# Antibody variants against a maltose/galactoside acetyltransferase domain

The binder covered a surface of strands and loops on a bacterial maltose/galactoside acetyltransferase domain-containing protein. This surface included a hydrophobic patch, polar loops and an arginine-rich segment at the C-terminal end.

Target sequence: MELERVNMRDESYQASVQEIHRCGKLCFHINQTEPHSEEGRKLTDELFESPLPEGSVIFPPMQIDLGKNIKIGKNVIINHNLTCMSRGSIEIEDDVMIGPEVALLTANHDFADHWVLLCGKIHIKRNAWIGARAVILPGVTVGENAVVAAGAVVTKDVQANTVVGGNPARVIRRLEV

Starting antibody Fv: VH: QVQLQESGPGLVKPSETLSLTCTVSGFSITGYFWHWVRQAPGKGLEWLGVIYFLGLTAYNTPFTSRLTISVDTSKNQFSLKLSSVTAADTAVYYCARDNLTYIDHWGQGTLVTVSS VL: EIVLTQSPDFQSVTPKEKVTITCRASQSVEDALHWYQQKPDQSPKLLIKHATTLDSGIPSRFSGSGSGTDFTLTINSLEAEDAATYYCQQSWYVKSTFGQGTKLEIK

Predicted complex (target, then binder):
Amino acid sequence: MELERVNMRDESYQASVQEIHRCGKLCFHINQTEPHSEEGRKLTDELFESPLPEGSVIFPPMQIDLGKNIKIGKNVIINHNLTCMSRGSIEIEDDVMIGPEVALLTANHDFADHWVLLCGKIHIKRNAWIGARAVILPGVTVGENAVVAAGAVVTKDVQANTVVGGNPARVIRRLEV
Amino acid sequence: QVQLQESGPGLVKPSETLSLTCTVSGFSITGYFWHWVRQAPGKGLEWLGVIYFLGLTAYNTPFTSRLTISVDTSKNQFSLKLSSVTAADTAVYYCARDNLTYIDHWGQGTLVTVSS
Amino acid sequence: EIVLTQSPDFQSVTPKEKVTITCRASQSVEDALHWYQQKPDQSPKLLIKHATTLDSGIPSRFSGSGSGTDFTLTINSLEAEDAATYYCQQSWYVKSTFGQGTKLEIK
């Protein structure tokens, strides 16, 4: 797994700073608006810079730092208290269910220089189920139909048709023989 | 506290369908695996099947043509239907919750007798 | 299908004795092997999870060992209340299986 190094001191990072400010303001307003109201839906569409696809819903509150870096498929259900650090991009395919208080973290800080981000895309493939309070780390792909147990810390790719759990997460069950 | 309770007719005629419901209280049915296990008189535990991810199922091979497990999230219940029963299907039927790694709660069990 | 074979099927034991029950899987189930105790007219009760970990409230005289295909449940210094049938169960695959059971009786 190869992570992108992003130096926050660089002028090129200023676009991310602008997006972080935009999304912070939108999340503040979304989180103080009646859930699923017309106003809340418009603010959510603005956060992602597109309407949510057919059948998809995200329950506030949420904390998302770069909304335009997140792609959401159809029939996705995301429960309340989602946290996204999406500098490394996030893709969520069709029919994914995400439980409450999940963290999708596409960036870490370099040990030797905390002003350098180590970024990697998170990709959650179709029909995956992400359990409550799970943490997904940079660069992880969660395979089709996979289940991430509640509270798991996922440091490596999750194979399709498996259940993973624990910290660090490991395979605990196979969904096919 | 999680509680599981099996309910349904205790007597079923041969060739008919055995139908049981497990009512879950104290906890939401979503986010867990839900099993049916039975035990014929004087015999061991026999795994029948499981339902997970709101509709995906896996059945013990001898039962695949006769067994249906379903879930009703609005009632916080899941159900078993076993068609074309015979006296060999007489057993205590248990529902059980699986926390994704092991069964952590069992119902009290309900005896179903298949007799004319 | 994963077959779990327990040994012995039945054992008559004296209080204070050490009792060993084995469970052999037809192929590896890693550590996804669990032990249940069932007393007459009662539901099964979880004793040991993940081959070696006692469930909350289970007396320390119970212990589990093994991984892969060979597993053991041990009762150090048997008590009269331990008269029951014991089952192993694998959860490595979604199609779960139980061993045939081991019945312990007190002399």
């Amino acid at each position: 797994m190869e992570l992108e190094r992003v130096n926050m001191r660089d002028e090129s990072y200023q676009a991310s700073v602008q997006e972080i400010h935009r999304c912070g303001k939108l999340c503040f307003h979304i989180n103080q608006t009646e859930p699923h109201s017309e106003e809340g839906r418009k603010l959510t569409d603005e956060l992602f810079e597109s309407p949510l696809p057919e059948g998809s819903v995200i329950f506030p509150p949420m904390q998302i730092d770069l909304g335009k870096n997140i792609k959401i498929g159809k029939n996705v259900i995301i429960n309340h208290n989602l946290t996204c650090m999406s500098r490394g991009s996030i893709e969520i395919e069709d029919d994914v269910m995400i439980g409450p208080e999940v963290a999708l973290l596409t960036a870490n800080h370099d040990f030797a220089d905390h002003w350098v981000l180590l970024c990697g895309k998170i990709h959650i493939k179709r029909n995956a189920w992400i359990g409550a309070r799970a943490v997904i780390l940079p660069g992880v792909t969660v395979g089709e139909n996979a289940v991430v147990a509640a509270g798991a810390v996922v440091t490596k790719d999750v194979q399709a048709n498996t259940v993973v759990g624990g910290n660090p997460a490991r395979v605990i069950r196979r969904l096919e023989v | 506290q999680v509680q599981l309770q099996e309910s349904g007719p205790g007597l079923v005629k041969p060739s008919e369908t055995l139908s049981l419901t497990c009512t879950v209280s104290g906890f939401s049915i979503t986010g867990y695996f839900w099993h049916w296990v039975r035990q014929a008189p004087g015999k061991g535990l026999e795994w029948l099947g499981v339902i997970y991810f709101l509709g995906l199922t896996a059945y013990n091979t001898p039962f695949t043509s006769r067994l249906t497990i379903s879930v009703d999230t609005s009632k916080n219940q899941f159900s078993l239907k076993l068609s074309s029963v015979t006296a060999a299907d007489t057993a205590v039927y248990y529902c059980a919750r699986d926390n994704l790694t092991y069964i952590d709660h069992w119902g009290q069990g309900t005896l179903v007798t298949v007799s004319s | 299908e994963i077959v779990l074979t327990q040994s012995p099927d039945f054992q008559s034991v004296t209080p204070k004795e050490k009792v060993t029950i084995t469970c052999r899987a037809s192929q590896s189930v890693e550590d996804a092997l669990h032990w249940y105790q069932q007393k007459p007219d009662q539901s099964p009760k979880l004793l040991i999870k993940h081959a070696t970990t006692l469930d909350s409230g289970i007396p320390s005289r119970f212990s589990g060992s093994g991984s892969g295909t060979d597993f053991t449940l041990t009762i150090n210094s048997l008590e009269a209340e331990d008269a029951a049938t014991y089952y192993c169960q694998q959860s490595w695959y979604v199609k779960s299986t139980f061993g045939q059971g081991t019945k312990l009786e007190i002399k």

HC and LC denote the binder's heavy and light chains, each numbered sequentially. All structures and binding outcomes here were computed, not measured.

## 1. HC Asp98Arg with LC Ser91Asp/Tyr93Arg

Predicted affinity decreased from the start when HC Asp98Arg in CDR-H3 was combined with LC Ser91Asp/Tyr93Arg in CDR-L3. All three substitutions altered charge, but neither design had a reliable pose to explain the loss. The start remained the running best.

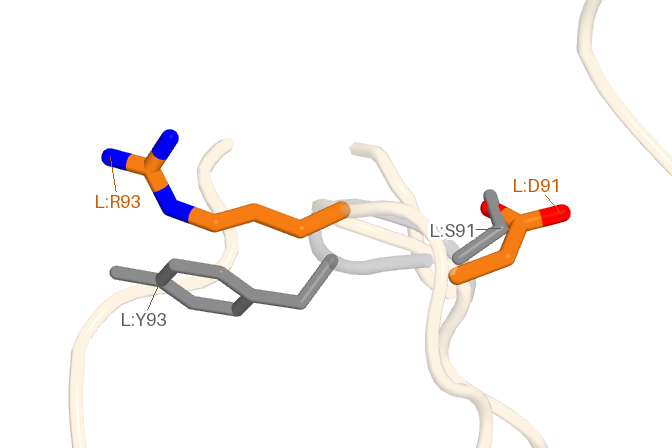
LC Ser91Asp/Tyr93Arg, with the old binder laid onto the new pose, shows old side chains in gray and new in orange; target residues, blue in close-ups, were too distant to draw. Only one of the repeated predictions is pictured each time, with dashes for its possible hydrogen bonds; a bond that most other predictions lack is treated as absent in the text.

## 2. LC Trp92Phe

LC Trp92Phe reduced predicted binding. This CDR-L3 position stayed aromatic but lost ring area and the indole NH. Neither version was placed with enough confidence to assign contacts.

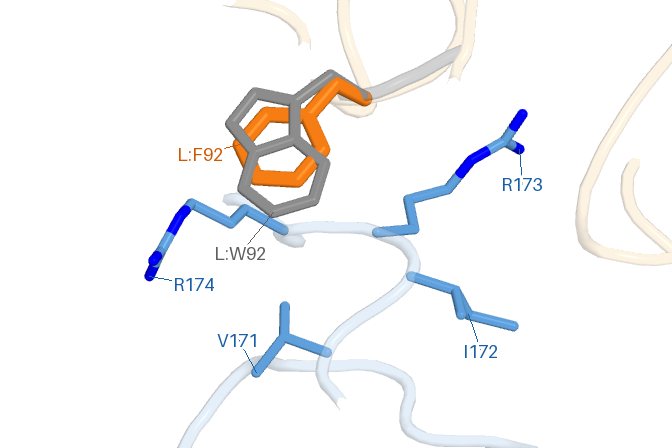
LC Trp92Phe beside target Val171, Ile172, Arg173 and Arg174.

## 3. LC Tyr93Lys

The predicted effect of LC Tyr93Lys was negative. A flexible cation replaced an aromatic ring in CDR-L3, and uncertain poses again left the cause open.

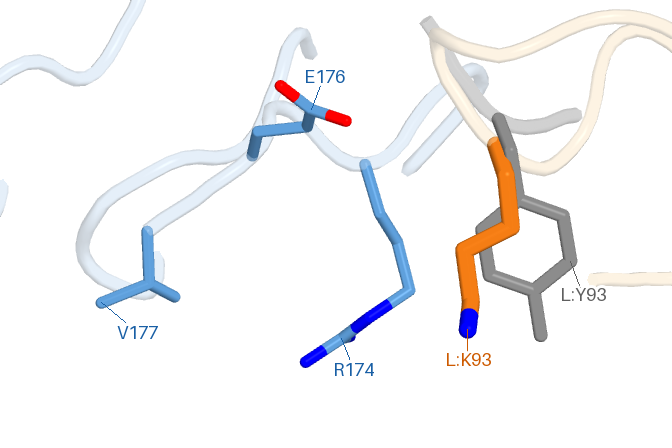
LC Tyr93Lys with target Arg174, Glu176 and Val177.

## 4. HC Asn99Gly with LC Ala32Glu/Trp92Lys

With HC Asn99Gly and LC Ala32Glu/Trp92Lys, predicted affinity increased, and this design became the running best. A defined pose emerged in which LC Lys92 lay against target Arg174 and formed a backbone-to-backbone hydrogen bond with it, despite their like charges. HC Gly99 in CDR-H3 and LC Glu32 in CDR-L1 made no persistent target contact. No single substitution could be credited.

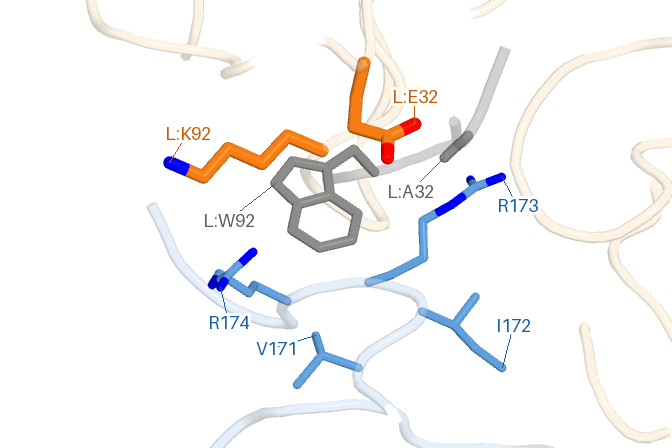
LC Ala32Glu/Trp92Lys with target Val171 through Arg174.

## 5. HC Phe33Gln

HC Phe33Gln was predicted to be strongly deleterious. The CDR-H1 phenylalanine had rested against target Ile172 and Arg173, whereas the variant had no dependable pose. A polar amide probably could not replace the ring's broad packing surface.

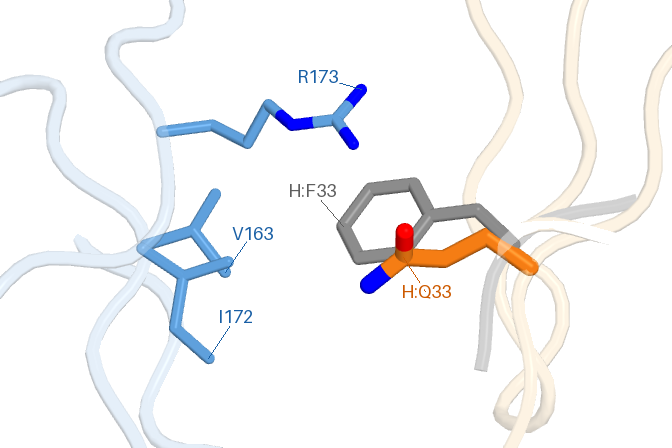
HC Phe33Gln, overlaid on the earlier pose, near target Val163, Ile172 and Arg173.

## 6. HC Phe53Val/Leu100Glu with LC Lys92Glu

Combining HC Phe53Val/Leu100Glu with LC Lys92Glu sharply decreased predicted affinity and left the pose uncertain. HC Phe53 in CDR-H2 had covered target Trp129, Val147, Ala149 and Val163, a hydrophobic patch that valine might cover poorly. HC Leu100 and LC Lys92 had also made contacts, hydrogen bonding through their backbones to target Arg173 and Arg174 respectively, so the cause was not isolated.

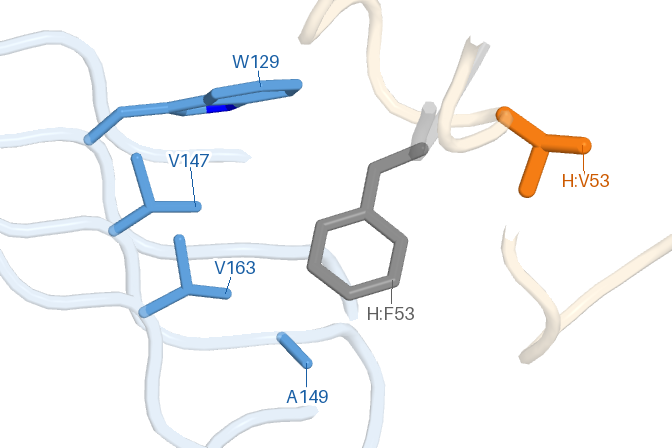
HC Phe53Val with target Trp129, Val147, Ala149 and Val163.

## 7. HC Tyr52Phe/Leu100Val with LC Tyr93Trp

HC Tyr52Phe/Leu100Val with LC Tyr93Trp made the antibody much less likely to bind, by the model. Previously, HC Tyr52 had grazed target Val163 and Leu175, HC Leu100 had bonded to target Arg173, and LC Tyr93 had lain along target Arg174, Glu176 and Val177. Each substitution was chemically conservative, yet no clear pose survived, perhaps because shape mattered as well.

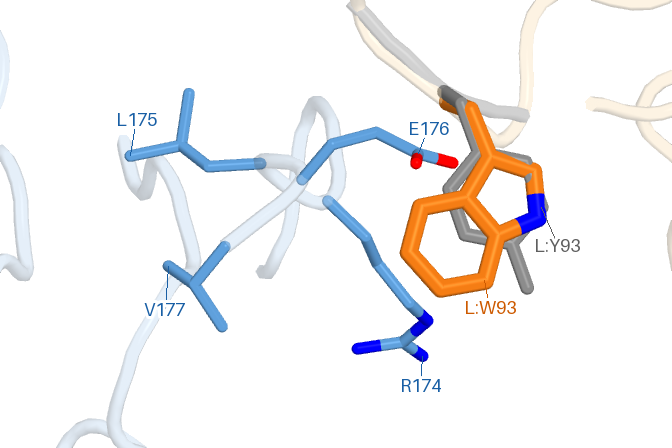
LC Tyr93Trp beside target Arg174 through Val177.

## 8. HC Tyr52Leu/Asp98Ala/Leu100His

Predicted binding was greatly reduced by HC Tyr52Leu/Asp98Ala/Leu100His. HC Asp98 had formed a salt bridge with target Arg173, which alanine cannot do. That was a plausible reason for the loss of a defined pose, although the lightly touching HC Tyr52 and backbone-bonded HC Leu100 changed too.

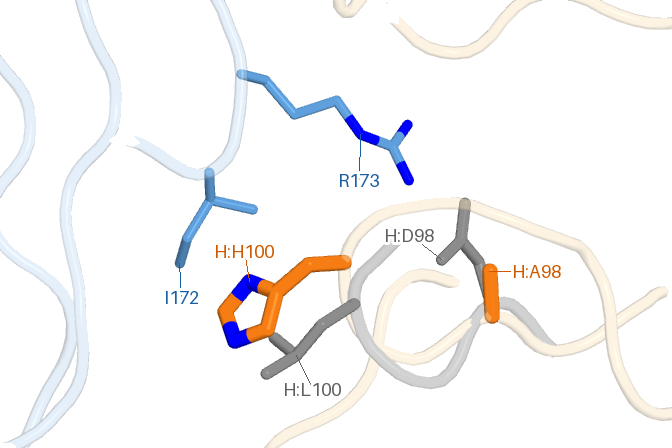
HC Asp98Ala/Leu100His, overlaid on the earlier pose, with target Ile172 and Arg173.

## 9. HC Leu56Arg

HC Leu56Arg was predicted to be about neutral and was not kept. The CDR-H2 leucine had packed against target Trp129 and Val147. Arginine retained the latter contact and hydrogen bonded to the backbones of target Asn127 and Asn145, while LC Tyr93 lost touch with target Val177. The polar gains seemed to offset the lost packing.

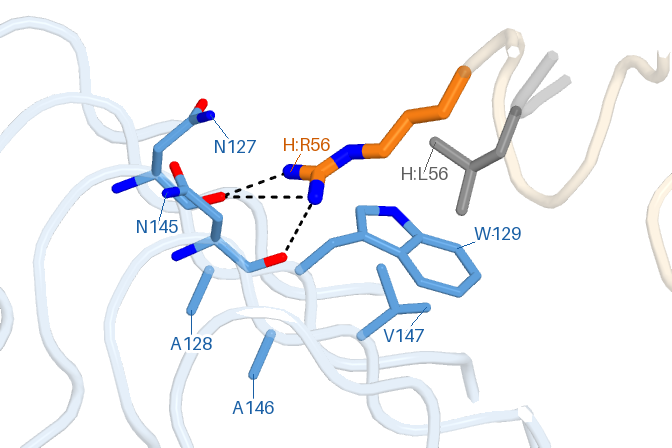
HC Leu56Arg among target Asn127, Trp129, Asn145 and Val147.

## 10. LC Lys92Leu

LC Lys92Leu alone had a large negative predicted effect. It removed the like charge beside target Arg174, yet the model could no longer place the binder reliably. The old contacts did not explain this, since leucine could in principle make the same backbone hydrogen bond.

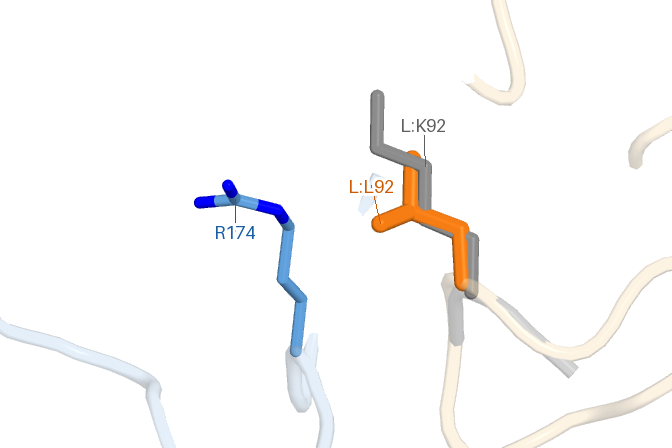
LC Lys92Leu next to target Arg174.

## 11. HC Phe53Trp

With HC Phe53Trp, predicted affinity decreased steeply and the pose became uncertain. The larger indole may not have fitted where phenylalanine met target Trp129, Val147, Ala149 and Val163. A narrow size preference would also be consistent with the valine variant in design 6.

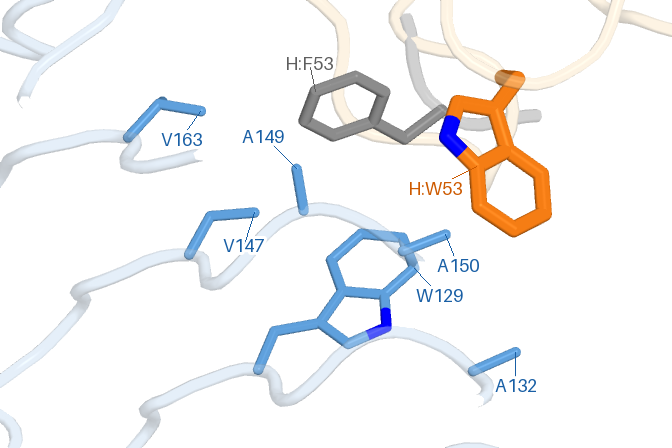
HC Phe53Trp facing target Trp129, Val147, Ala149 and Val163.

## 12. HC Tyr52Phe with LC Lys92Val/Ser96Val

HC Tyr52Phe with LC Lys92Val/Ser96Val reduced predicted binding, though a pose persisted. LC Val92 kept the backbone hydrogen bond to target Arg174 but lost lysine's packing. HC Phe52 only brushed target Val147, as LC Val96 did target Arg173. Gains elsewhere, including a salt bridge from LC Glu30 to target Arg174, apparently did not compensate.

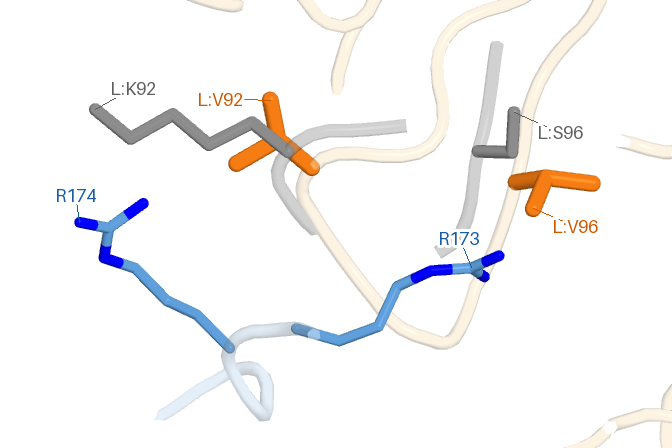
LC Lys92Val/Ser96Val with target Arg173 and Arg174.

## 13. HC Leu54Asn/Leu100Ile with LC Lys92Leu

The combination of HC Leu54Asn/Leu100Ile and LC Lys92Leu was predicted to be highly deleterious, with no trustworthy pose. HC Leu54 had lacked a stable target contact, while the HC Leu100 backbone had bonded to target Arg173. LC Lys92Leu had caused a large loss alone, so little could be inferred about its companions.

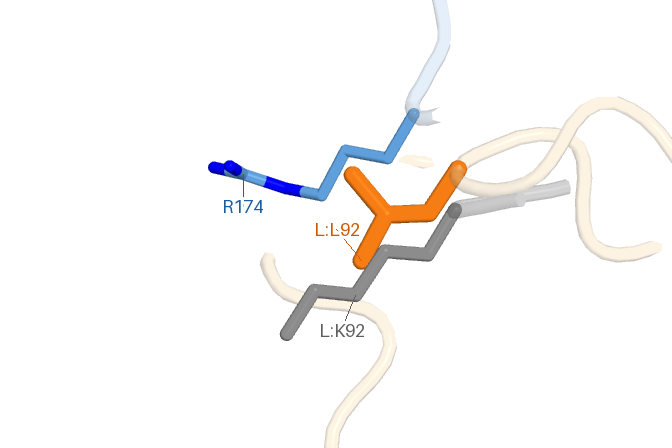
LC Lys92Leu shown with target Arg174.

## 14. HC Leu56Arg/Thr101Glu with LC Lys92Trp

HC Leu56Arg/Thr101Glu with LC Lys92Trp improved predicted binding and replaced design 4 as the running best. The restored LC Trp92 kept the backbone bond to target Arg174 and spread over target Val171, Ile172 and Arg174 without lysine's repulsion. Where HC Thr101 had skimmed target Arg173, glutamate formed a salt bridge with target Arg170 and packed against target Ile172. HC Arg56 again reached the backbones of target Asn127 and Asn145.

The pose shifted. LC Glu32 paired with target Arg170, HC Tyr52 settled against target Leu175, and HC Leu100 met target Ala149. HC Phe53 left target Ala149 and Val163, and LC Tyr93 left target Glu176. Charge pairing and aromatic packing may both have helped, but their contributions were not separated.

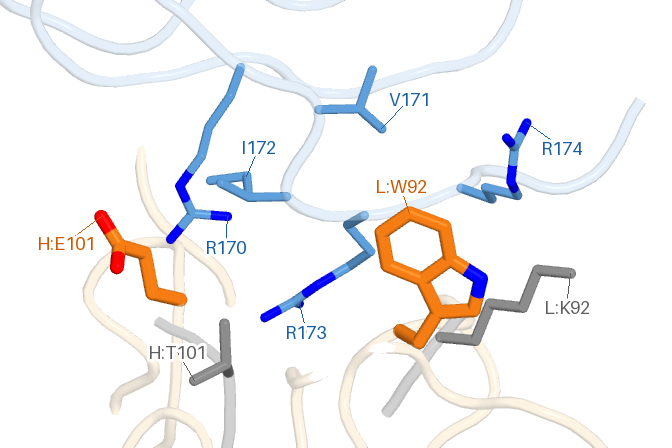
LC Lys92Trp and HC Thr101Glu along target Arg170 through Arg174.

## 15. HC Asp98Gln with LC Trp92Arg/Val94Phe

Predicted affinity fell far below the running best with HC Asp98Gln and LC Trp92Arg/Val94Phe, and no firm pose remained. These substitutions removed the acid paired with target Arg173 and put a cation in place of the ring against target Arg174. Phenylalanine may also have crowded the site where LC Val94 had contacted target Arg173, Leu175 and Glu176.

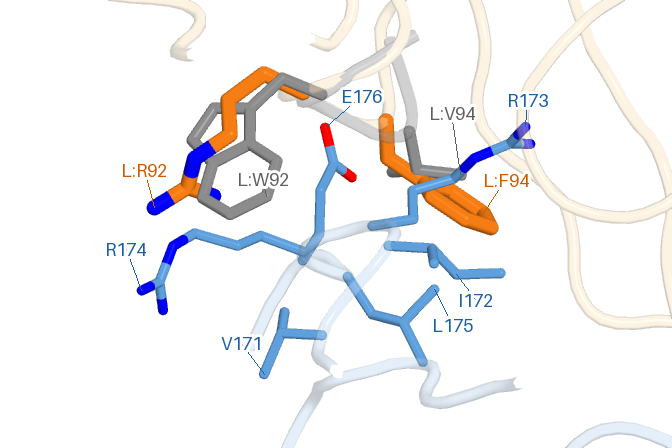
LC Trp92Arg/Val94Phe, overlaid on the earlier pose, with target Val171 through Glu176.

## 16. HC Leu54Arg

HC Leu54Arg was predicted to be beneficial and joined the running best. In the shifted pose, this CDR-H2 leucine had contacted target Met97 and Trp129. Arginine packed against target Asp95 and Met97 and hydrogen bonded to the former's backbone, suggesting that a long side chain with a polar tip suited this loop. The gain came despite lost hydrogen bonds from HC Arg56 to target Asn127 and from HC Leu100 to target Arg173, and a lost salt bridge between LC Lys95 and target Glu176.

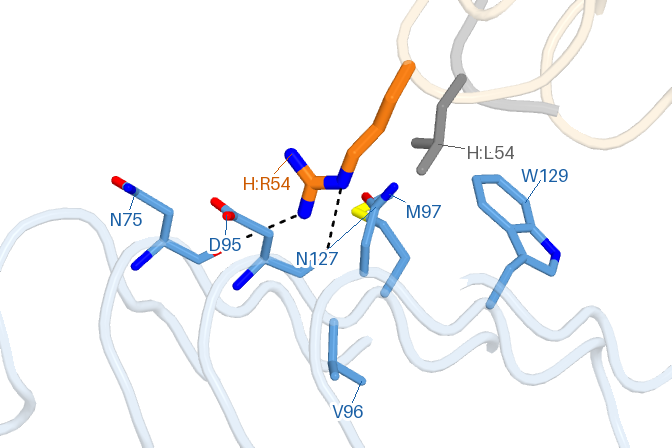
HC Leu54Arg near target Asp95, Met97 and Trp129.

## 17. HC Phe33Glu/Phe53Leu with LC Glu32His

HC Phe33Glu/Phe53Leu with LC Glu32His was far less likely to bind, by the model, and its placement was unresolved. HC Phe33 had covered target Arg173 and Leu175, HC Phe53 had covered target Trp129 and Val147, and LC Glu32 had paired with target Arg170. Removing two rings and an acid probably weakened several parts of the interface at once.

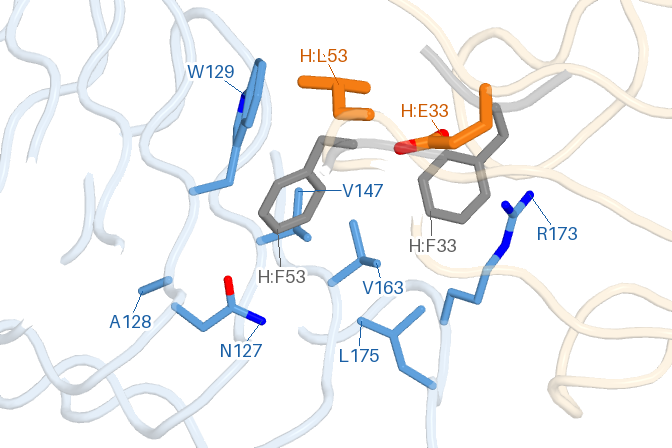
HC Phe33Glu/Phe53Leu, overlaid on the earlier pose, with target Trp129, Val147, Arg173 and Leu175.

## The overall best and what the predictions favor

Design 16 was the overall best, with predicted binding far above the start and a moderately confident interface. It carried HC Leu54Arg/Leu56Arg/Asn99Gly/Thr101Glu and LC Ala32Glu.

Final sequence: VH: QVQLQESGPGLVKPSETLSLTCTVSGFSITGYFWHWVRQAPGKGLEWLGVIYFRGRTAYNTPFTSRLTISVDTSKNQFSLKLSSVTAADTAVYYCARDGLEYIDHWGQGTLVTVSS VL: EIVLTQSPDFQSVTPKEKVTITCRASQSVEDELHWYQQKPDQSPKLLIKHATTLDSGIPSRFSGSGSGTDFTLTINSLEAEDAATYYCQQSWYVKSTFGQGTKLEIK

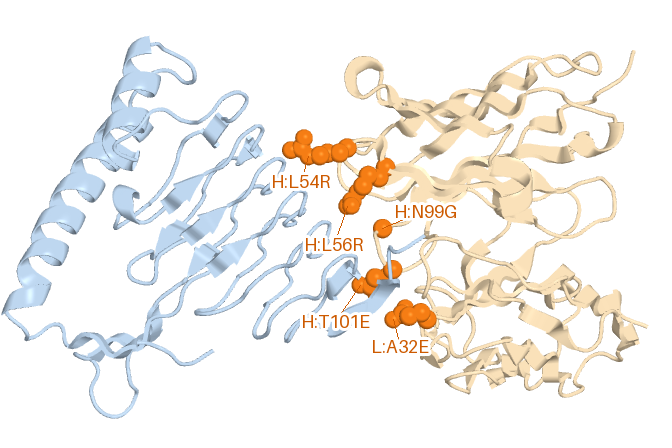
The whole final complex, with the target pale blue, the binder pale orange and side chains differing from the start as orange spheres.

Along the target's C-terminal segment, the predictions favor acids facing arginines: HC Asp98 for target Arg173 and LC Glu32 for target Arg170. HC Glu101 packed against target Ile172, though its salt bridge was absent from the final model. They also favor backbone pairing of LC Trp92 and Val94 with target Arg174, supported by aromatic packing from LC Trp92, LC Tyr93, HC Phe33 and HC Tyr52.

Over target Trp129 and Val147, the predicted preference is phenylalanine at HC 53. Nearby, arginine is favored at HC 54, where it reaches the target backbone, and tolerated at HC 56.

Single substitutions argue against glutamine at HC 33, tryptophan at HC 53, leucine or phenylalanine at LC 92, and lysine at LC 93. The predictions also discourage removing the paired acids, although that evidence came only from combined substitutions.